Binder variants against a DUF86 domain-containing protein

The target is a DUF86 domain-containing protein from Eggerthellaceae: MRNPEAIECIELMVPLCDIVSDRIARYSMSRESVCLNDDHLDLLLMPIFQIGELIGGGGYLDALQELYPSDMWVQAYGMRNRIAHGYAKLKPAIVWETAITSIPALRELCLRLLED

The starting design is a 65-residue minibinder: NLPGPGENLSPEELHELKERIGALAEAFRAELEEEGEEDEEESQGIAAFNSALYQEISKYEEANA

Folding the sequences together gives this model.
Amino acid sequence: MRNPEAIECIELMVPLCDIVSDRIARYSMSRESVCLNDDHLDLLLMPIFQIGELIGGGGYLDALQELYPSDMWVQAYGMRNRIAHGYAKLKPAIVWETAITSIPALRELCLRLLED
Amino acid sequence: NLPGPGENLSPEELHELKERIGALAEAFRAELEEEGEEDEEESQGIAAFNSALYQEISKYEEANA
């Protein structure tokens, strides 16, 4: 295994992605509910925030870039910074669409990176 | 039989999500430009992640085609 720290980070990201889908199902969320109900928005934002914080604030960025060079790692940390510093300007519709498209796709890519 | 939540995506399902992500990133970018909110990195943070993920999945698909 060429970079165990990067693999550790990717393994931690998968459960965070699953929290997003689990919460959508548990609370019967929809695009409309996320746009109108800040509780739903916040429940999705927290695991999304945690993915970016793990990568950047957790110190995994260099290891991830060594294992799999990609702009998506630094942009995930950028997304975390947007949530932390620009919450009031967030567009709930983009958060919803990110939660139902990008998060499942990121999860699949993570699983593929963990395979030999 | 429906796929279970959180299970692996097929290559076709991943491709479909990738295309939706690309359209999402482009739609929000175009909308910000029309509203005169260009130049604000804070407005682009989530859209920038979506765009980078779209590009990364495209590269992954090509490498494994």

Every structure and binding outcome here is computed rather than measured in an experiment.

1. Binder L9, in the N-terminal loop, rests against target E108 and makes a backbone hydrogen bond to it, while L17 in helix 1 lies against target T101, P104 and A105. Is L9K+L17N enhancing, neutral or detrimental for affinity? Prediction: strongly detrimental. The binder can no longer be placed reliably on the target. Losing two hydrophobic side chains may loosen this end of the interface, though their effects cannot be separated.

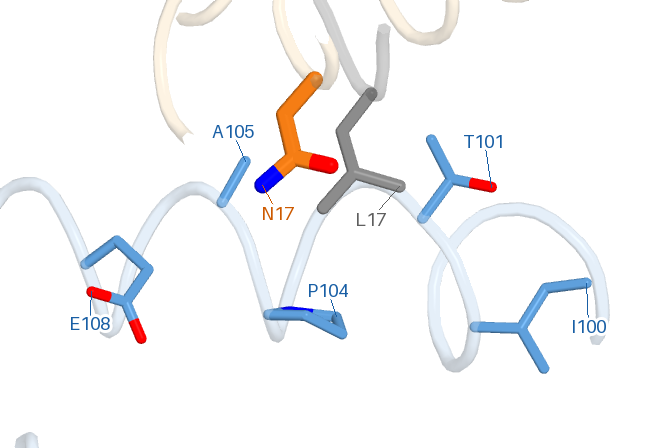
L17N beside target T101, P104 and A105, with the old side chain in gray, the new one in orange and target residues in blue. In every panel, a dashed line is a polar contact in that particular model; only those that persist from model to model count as bonds in the text.

2. In binder helix 2, F49 covers target Q75, A76 and M79, and L53 meets target S102 and L106. Does F49N+L53I damage the interface? Prediction: yes, binding likely suffers badly. No trustworthy bound arrangement emerges. A small polar asparagine probably cannot replace the ring on this largely nonpolar patch, and the branching of isoleucine may add to the mismatch.

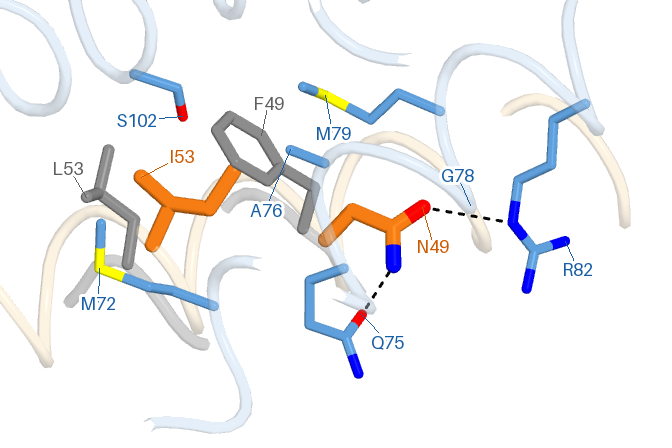
F49N+L53I with target Q75, A76, M79 and S102.

3. Binder I46, in helix 2, nestles among target M79, I94 and T98. Does I46Y strengthen, weaken or preserve binding? Prediction: it weakens binding. Tyrosine keeps the same partners, but binder N50 loses its hydrogen bond to target T98, and binder F28 leaves target K91 and A93. The larger ring seems to fit only at its neighbors' expense.

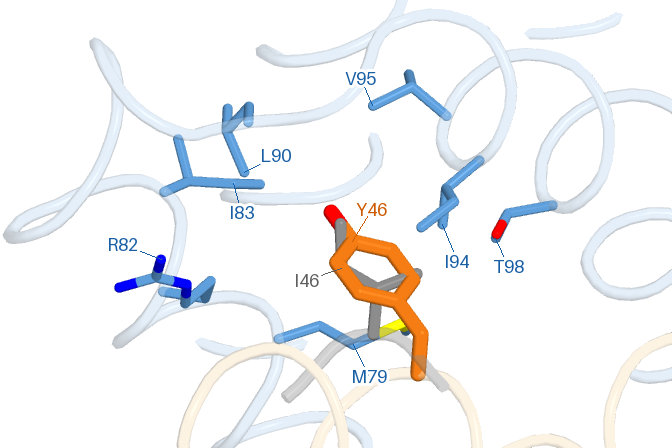
I46Y among target M79, L90, I94 and T98.

4. Binder I57, in helix 2, only grazes target A105. Does binding survive I57Y intact? Prediction: no, it weakens. Tyrosine contacts target A105 and L109 and hydrogen-bonds to the A105 backbone, but the binder shifts. Its L9 loses the hydrogen bond to target E108, and its L14 parts from target A105 and E108. The added bulk probably displaces more useful contacts than it makes.

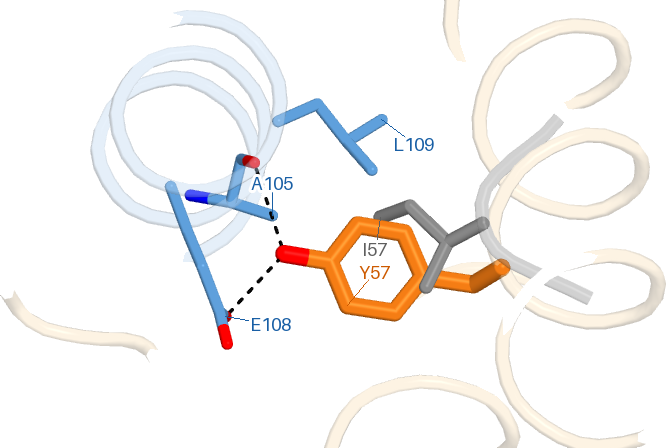
I57Y beside target A105, E108 and L109.

5. Binder L9 holds the loop against target E108 through packing and a backbone hydrogen bond. How should L9Y be classed: enhancing, neutral or detrimental? Prediction: strongly detrimental. Tyrosine retains those contacts, reaches target P104 and adds a backbone hydrogen bond to target R112. Elsewhere, binder L14 loses target A105, and binder F28 loses target K91 and A93. These changes do not readily explain so large a drop.

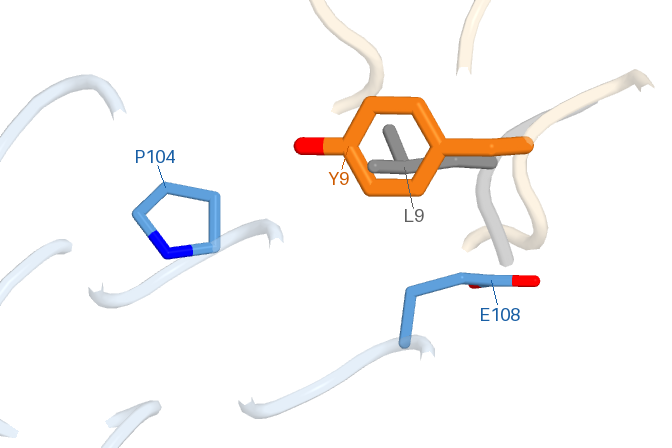
L9Y next to target P104 and E108.

6. Binder L17 sits against target T101, P104 and A105, and binder L53 against target S102 and L106. Would L17F+L53F harm the interface? Prediction: yes, binding likely suffers severely. The model finds no dependable placement for the binder. Both positions stay hydrophobic, which suggests that one or both rings are the wrong size or shape for the space.

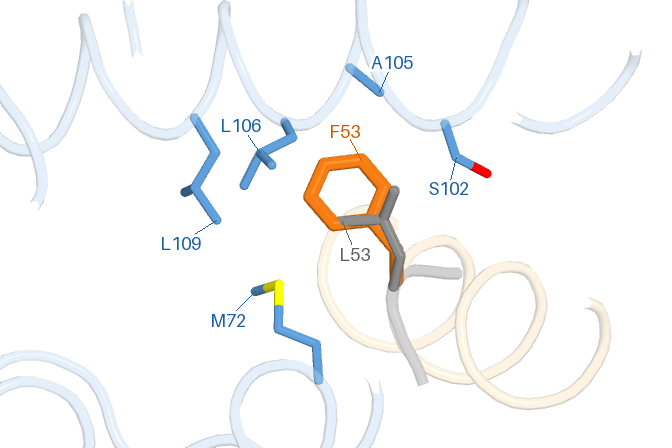
L53F with target M72, S102, L106 and L109.

7. Binder L9 and the helix 1 residue L14 both touch target E108, and L14 also meets target A105. What is the best estimate for L9K+L14H: stronger, weaker or preserved binding? Prediction: far weaker, so the starting design remains the running best. The complex is too uncertain for contacts to be read. Lysine could in principle pair with target E108, but the leucines' nonpolar packing may matter more.

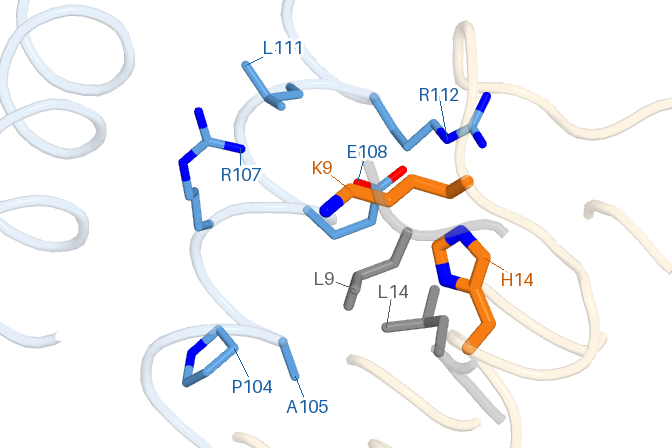
L9K+L14H, laid onto the earlier design's pose, near target A105, E108 and R112.

8. Binder E56, in helix 2, hydrogen-bonds to target Y68 and S70 and lies against target M72. Does binding come through E56A intact? Prediction: yes, and it improves, making this the running best. Alanine keeps the M72 contact and bonds to Y68 through its backbone. Binder L24, E42 and A48 gain contacts, while F28 and I46 lose some. Glutamate's hydrogen bonds may not repay the cost of holding a charge beside a partly hydrophobic surface.

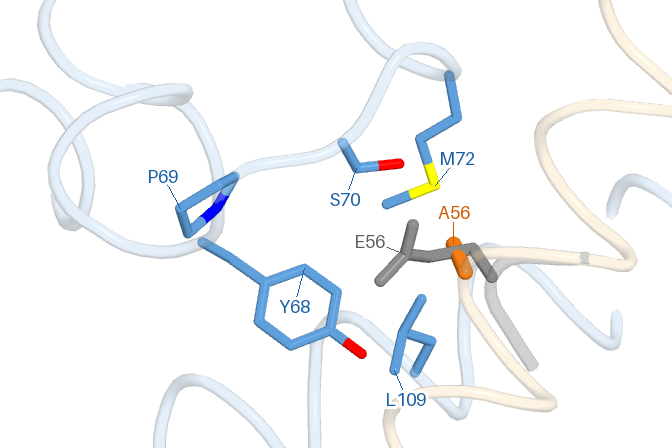
E56A beside target Y68, S70 and M72.

9. Binder L17 contacts target T101, P104 and A105, whereas A47 in helix 2 has no stable partner. Is L17A+A47I enhancing, neutral or detrimental? Prediction: enhancing, and both substitutions join E56A in the running best. Binder A17 only brushes target T101 and A105, while I47 reaches target I94. Binder N8 also gains a hydrogen bond to target R107. The new hydrophobic contact is a plausible cause, but this round isolates neither substitution.

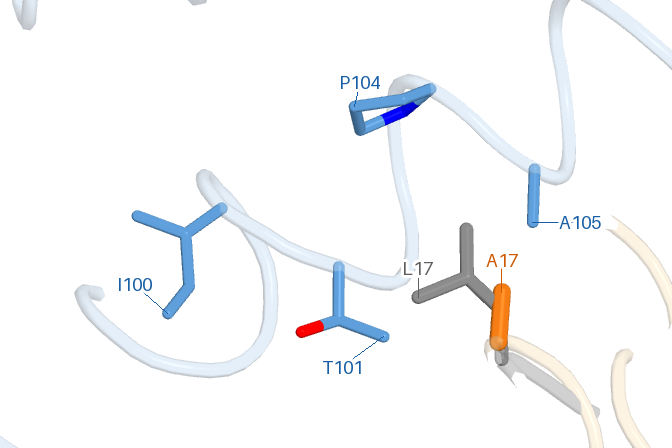
L17A facing target T101, P104 and A105.

10. Binder P5, in the loop, touches target S21 and D22, and R20 in helix 1 forms a salt bridge with target E97 and a hydrogen bond with target T101. Does P5S+R20Y damage the interface? Prediction: no, binding likely holds, though the pair is not kept. Serine hydrogen-bonds to D22, and tyrosine bonds to E97 while lying against it and T101. The old and new interactions appear to be worth about the same.

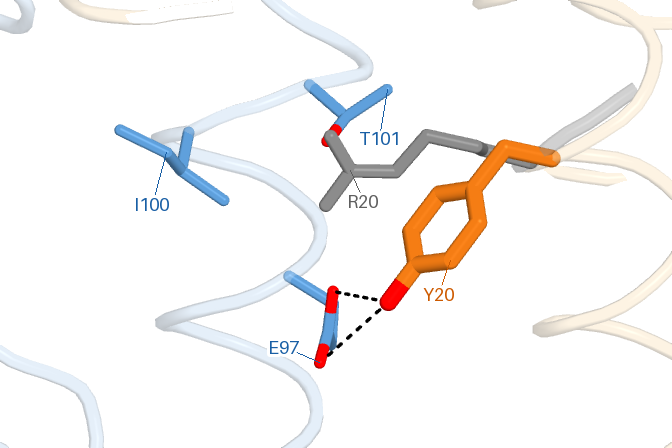
R20Y with target E97, I100 and T101.

11. Binder P5 lies on target S21 and D22, while K59, late in helix 2, touches target Y68 and hydrogen-bonds to the backbone of target P69. Would P5M+K59I strengthen, weaken or preserve binding? Prediction: it preserves binding, and the running best stands. Methionine makes a backbone hydrogen bond to S21, isoleucine scarcely reaches Y68, and binder R20 loses its bond to target T101. These peripheral contacts seem easy to exchange.

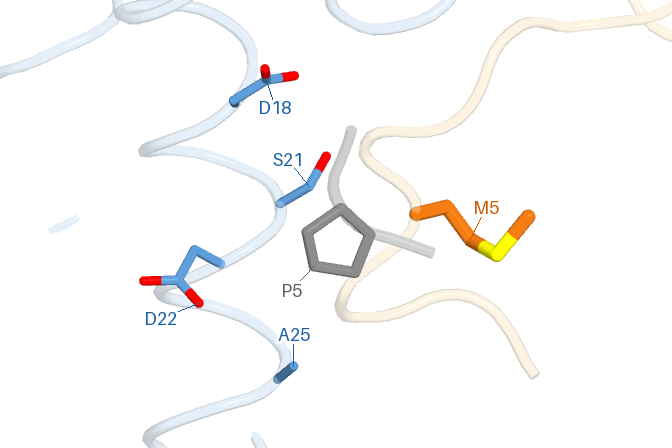
P5M near target D18, S21 and D22.

12. Binder E40, in the loop between the helices, has no lasting target contact, and binder A56 touches target M72 and bonds through its backbone to target Y68. Does binding survive E40N+A56M intact? Prediction: yes, and it improves, so both are carried forward. Asparagine meets target K89 and hydrogen-bonds to its backbone, as binder E42 now does too. Methionine extends across target S70, M72, W73 and L109. Filling that largely hydrophobic pocket and securing the loop could each contribute.

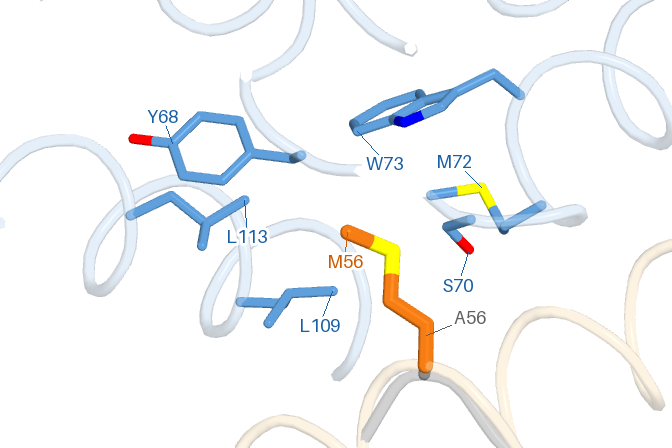
A56M among target S70, M72, W73 and L109.

13. Binder I57 now lightly brushes target A105 and L109. Is the effect of I57V enhancing, neutral or detrimental? Prediction: neutral, and isoleucine stays. Valine keeps a faint contact with L109, and binder L9 picks up target P104. Set beside the tyrosine in round 4, this suggests that the position tolerates trimming better than added bulk.

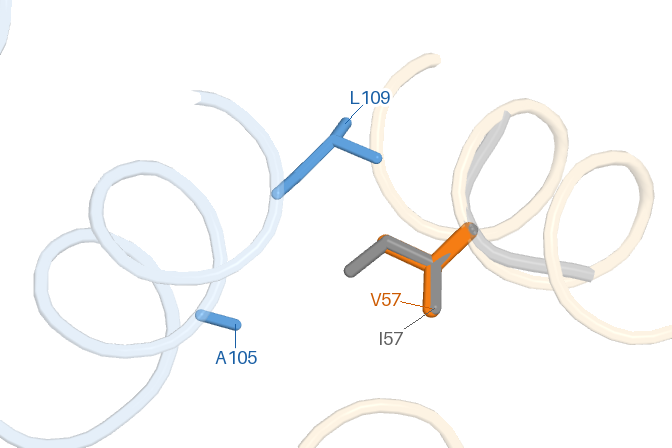
I57V beside target A105 and L109.

14. Binder L2, near the chain's start, rests on target I100, and E41 in helix 2 forms a salt bridge with target R82. Does L2P+E41D hurt the interface? Prediction: no, binding likely holds, with no change to the running best. Proline still meets I100, but the shorter aspartate hardly reaches R82. Either the salt bridge adds little, or new contacts from binder P3 and L9 to target P104 offset its loss.

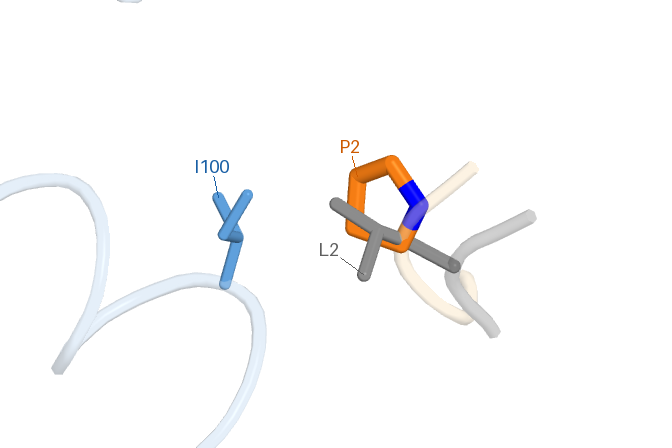
L2P next to target I100.

15. Binder N8, in the loop, hydrogen-bonds to target R107, and E31 in helix 1 just skims target K91. Is binding stronger, weaker or preserved with N8H+E31D? Prediction: preserved, and neither substitution is retained. Histidine bonds to target E108 and E115 and touches target L111, while aspartate has no steady partner. Binder P5 and G6 lose contacts, so the loop apparently trades one grip for another.

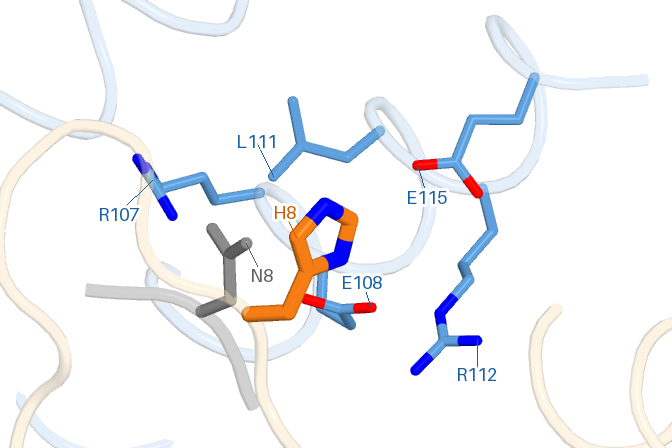
N8H with target R107, E108, L111 and E115.

16. Binder I46 is now surrounded by target M79, L90, I94 and T98. Does binding survive I46L? Prediction: yes, intact, though the running best keeps isoleucine. Leucine holds on to M79, L90 and I94 and exchanges T98 for target I83 and V95. This pocket seems to accept a similarly sized aliphatic side chain more readily than the tyrosine of round 3.

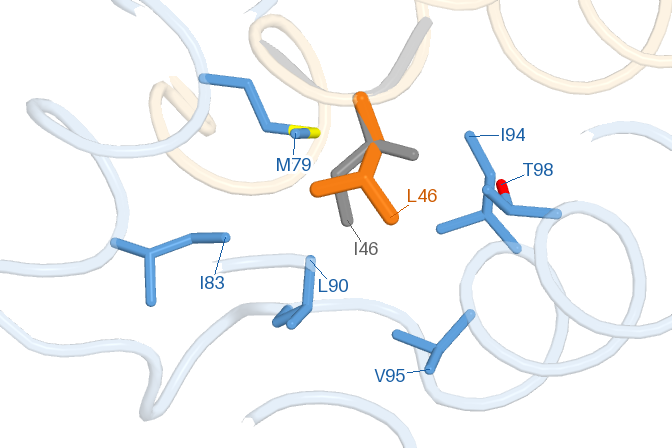
I46L among target M79, I83, L90, I94 and V95.

17. Binder L14 contacts target A105 and E108, and A48 in helix 2 lies just within reach of target Q75. Is L14I+A48Q enhancing, neutral or detrimental? Prediction: detrimental, so the pair is dropped. Isoleucine keeps only E108, and glutamine gains no firmer hold on Q75. The binder loop also loses the contact from P5 to target D22 and the bond from G6 to target R107. Altered branching at position 14 may unsettle the loop, although A48Q could share the blame.

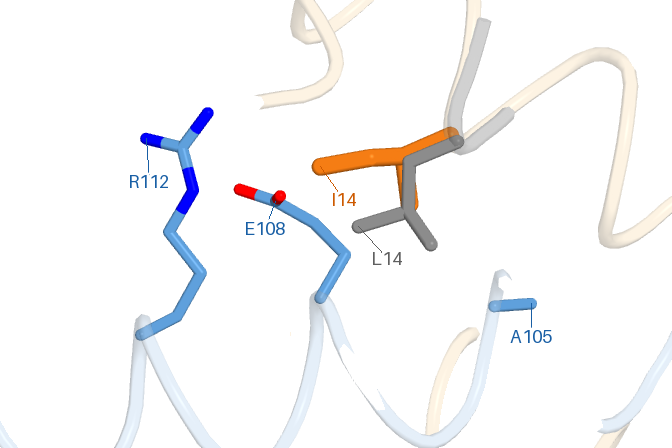
L14I beside target A105, E108 and R112.

18. Binder F28, in helix 1, covers target A93, I94 and E97, and binder F49 covers target M72, A76, M79 and T98. Would F28A+F49I damage the interface? Prediction: yes, binding likely suffers greatly. Alanine reaches only I94, isoleucine swaps T98 for target Q75, and binder N40 and E42 lose contacts with the target loop around K89. One or both rings probably supply a broad surface that smaller side chains cannot match.

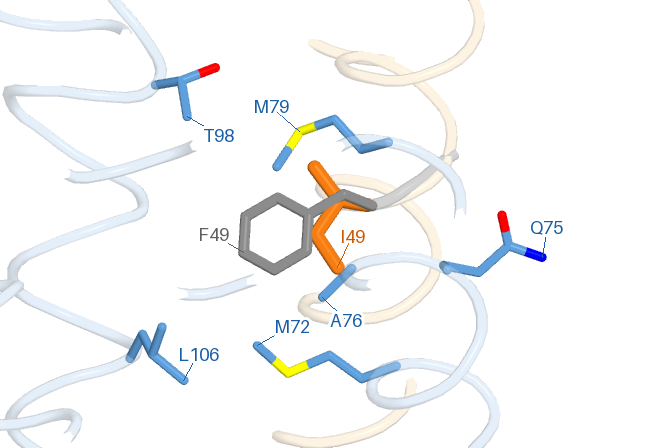
F49I with target M72, Q75, A76, M79 and T98.

The best design overall comes from round 12, carries L17A+E40N+A47I+E56M, and is predicted to bind far better than the start: NLPGPGENLSPEELHEAKERIGALAEAFRAELEEEGEEDNEESQGIIAFNSALYQMISKYEEANA

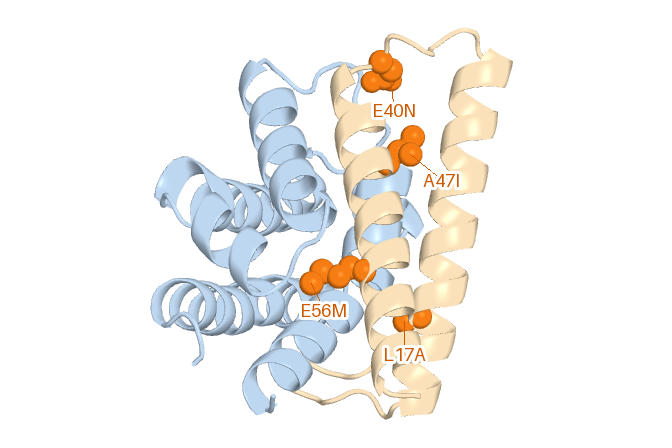
The final complex, with the target in pale blue, the binder in pale orange and the side chains that differ from the start as orange spheres.

What does this target want from a binder? The predictions favor a hydrophobic face along binder helix 2. That means isoleucine or leucine at 46 against target M79, L90 and I94, F49 over target A76 and M79, and L53 against target M72 and L106, with binder N50 hydrogen-bonding to target T98 and S102. At binder position 56, alanine alone improves on glutamate. Methionine there with N40, and I47 with A17, are favored as pairs.

Around that core, the predictions favor keeping binder F28 against target A93 and I94, binder L9 and L14 near target E108, and polar residues at binder 40 and 42 that can bond to the backbone of target K89. The evidence for binder L14, F28, F49 and L53 comes only from paired substitutions. Binder positions 2, 5, 8, 20, 31, 41 and 59 tolerate the changes tried. The models disfavor tyrosine at binder 9, 46 or 57, phenylalanine at 17 and 53 together, and the pairs that put polar side chains in place of contacting hydrophobic ones or remove both interface phenylalanines.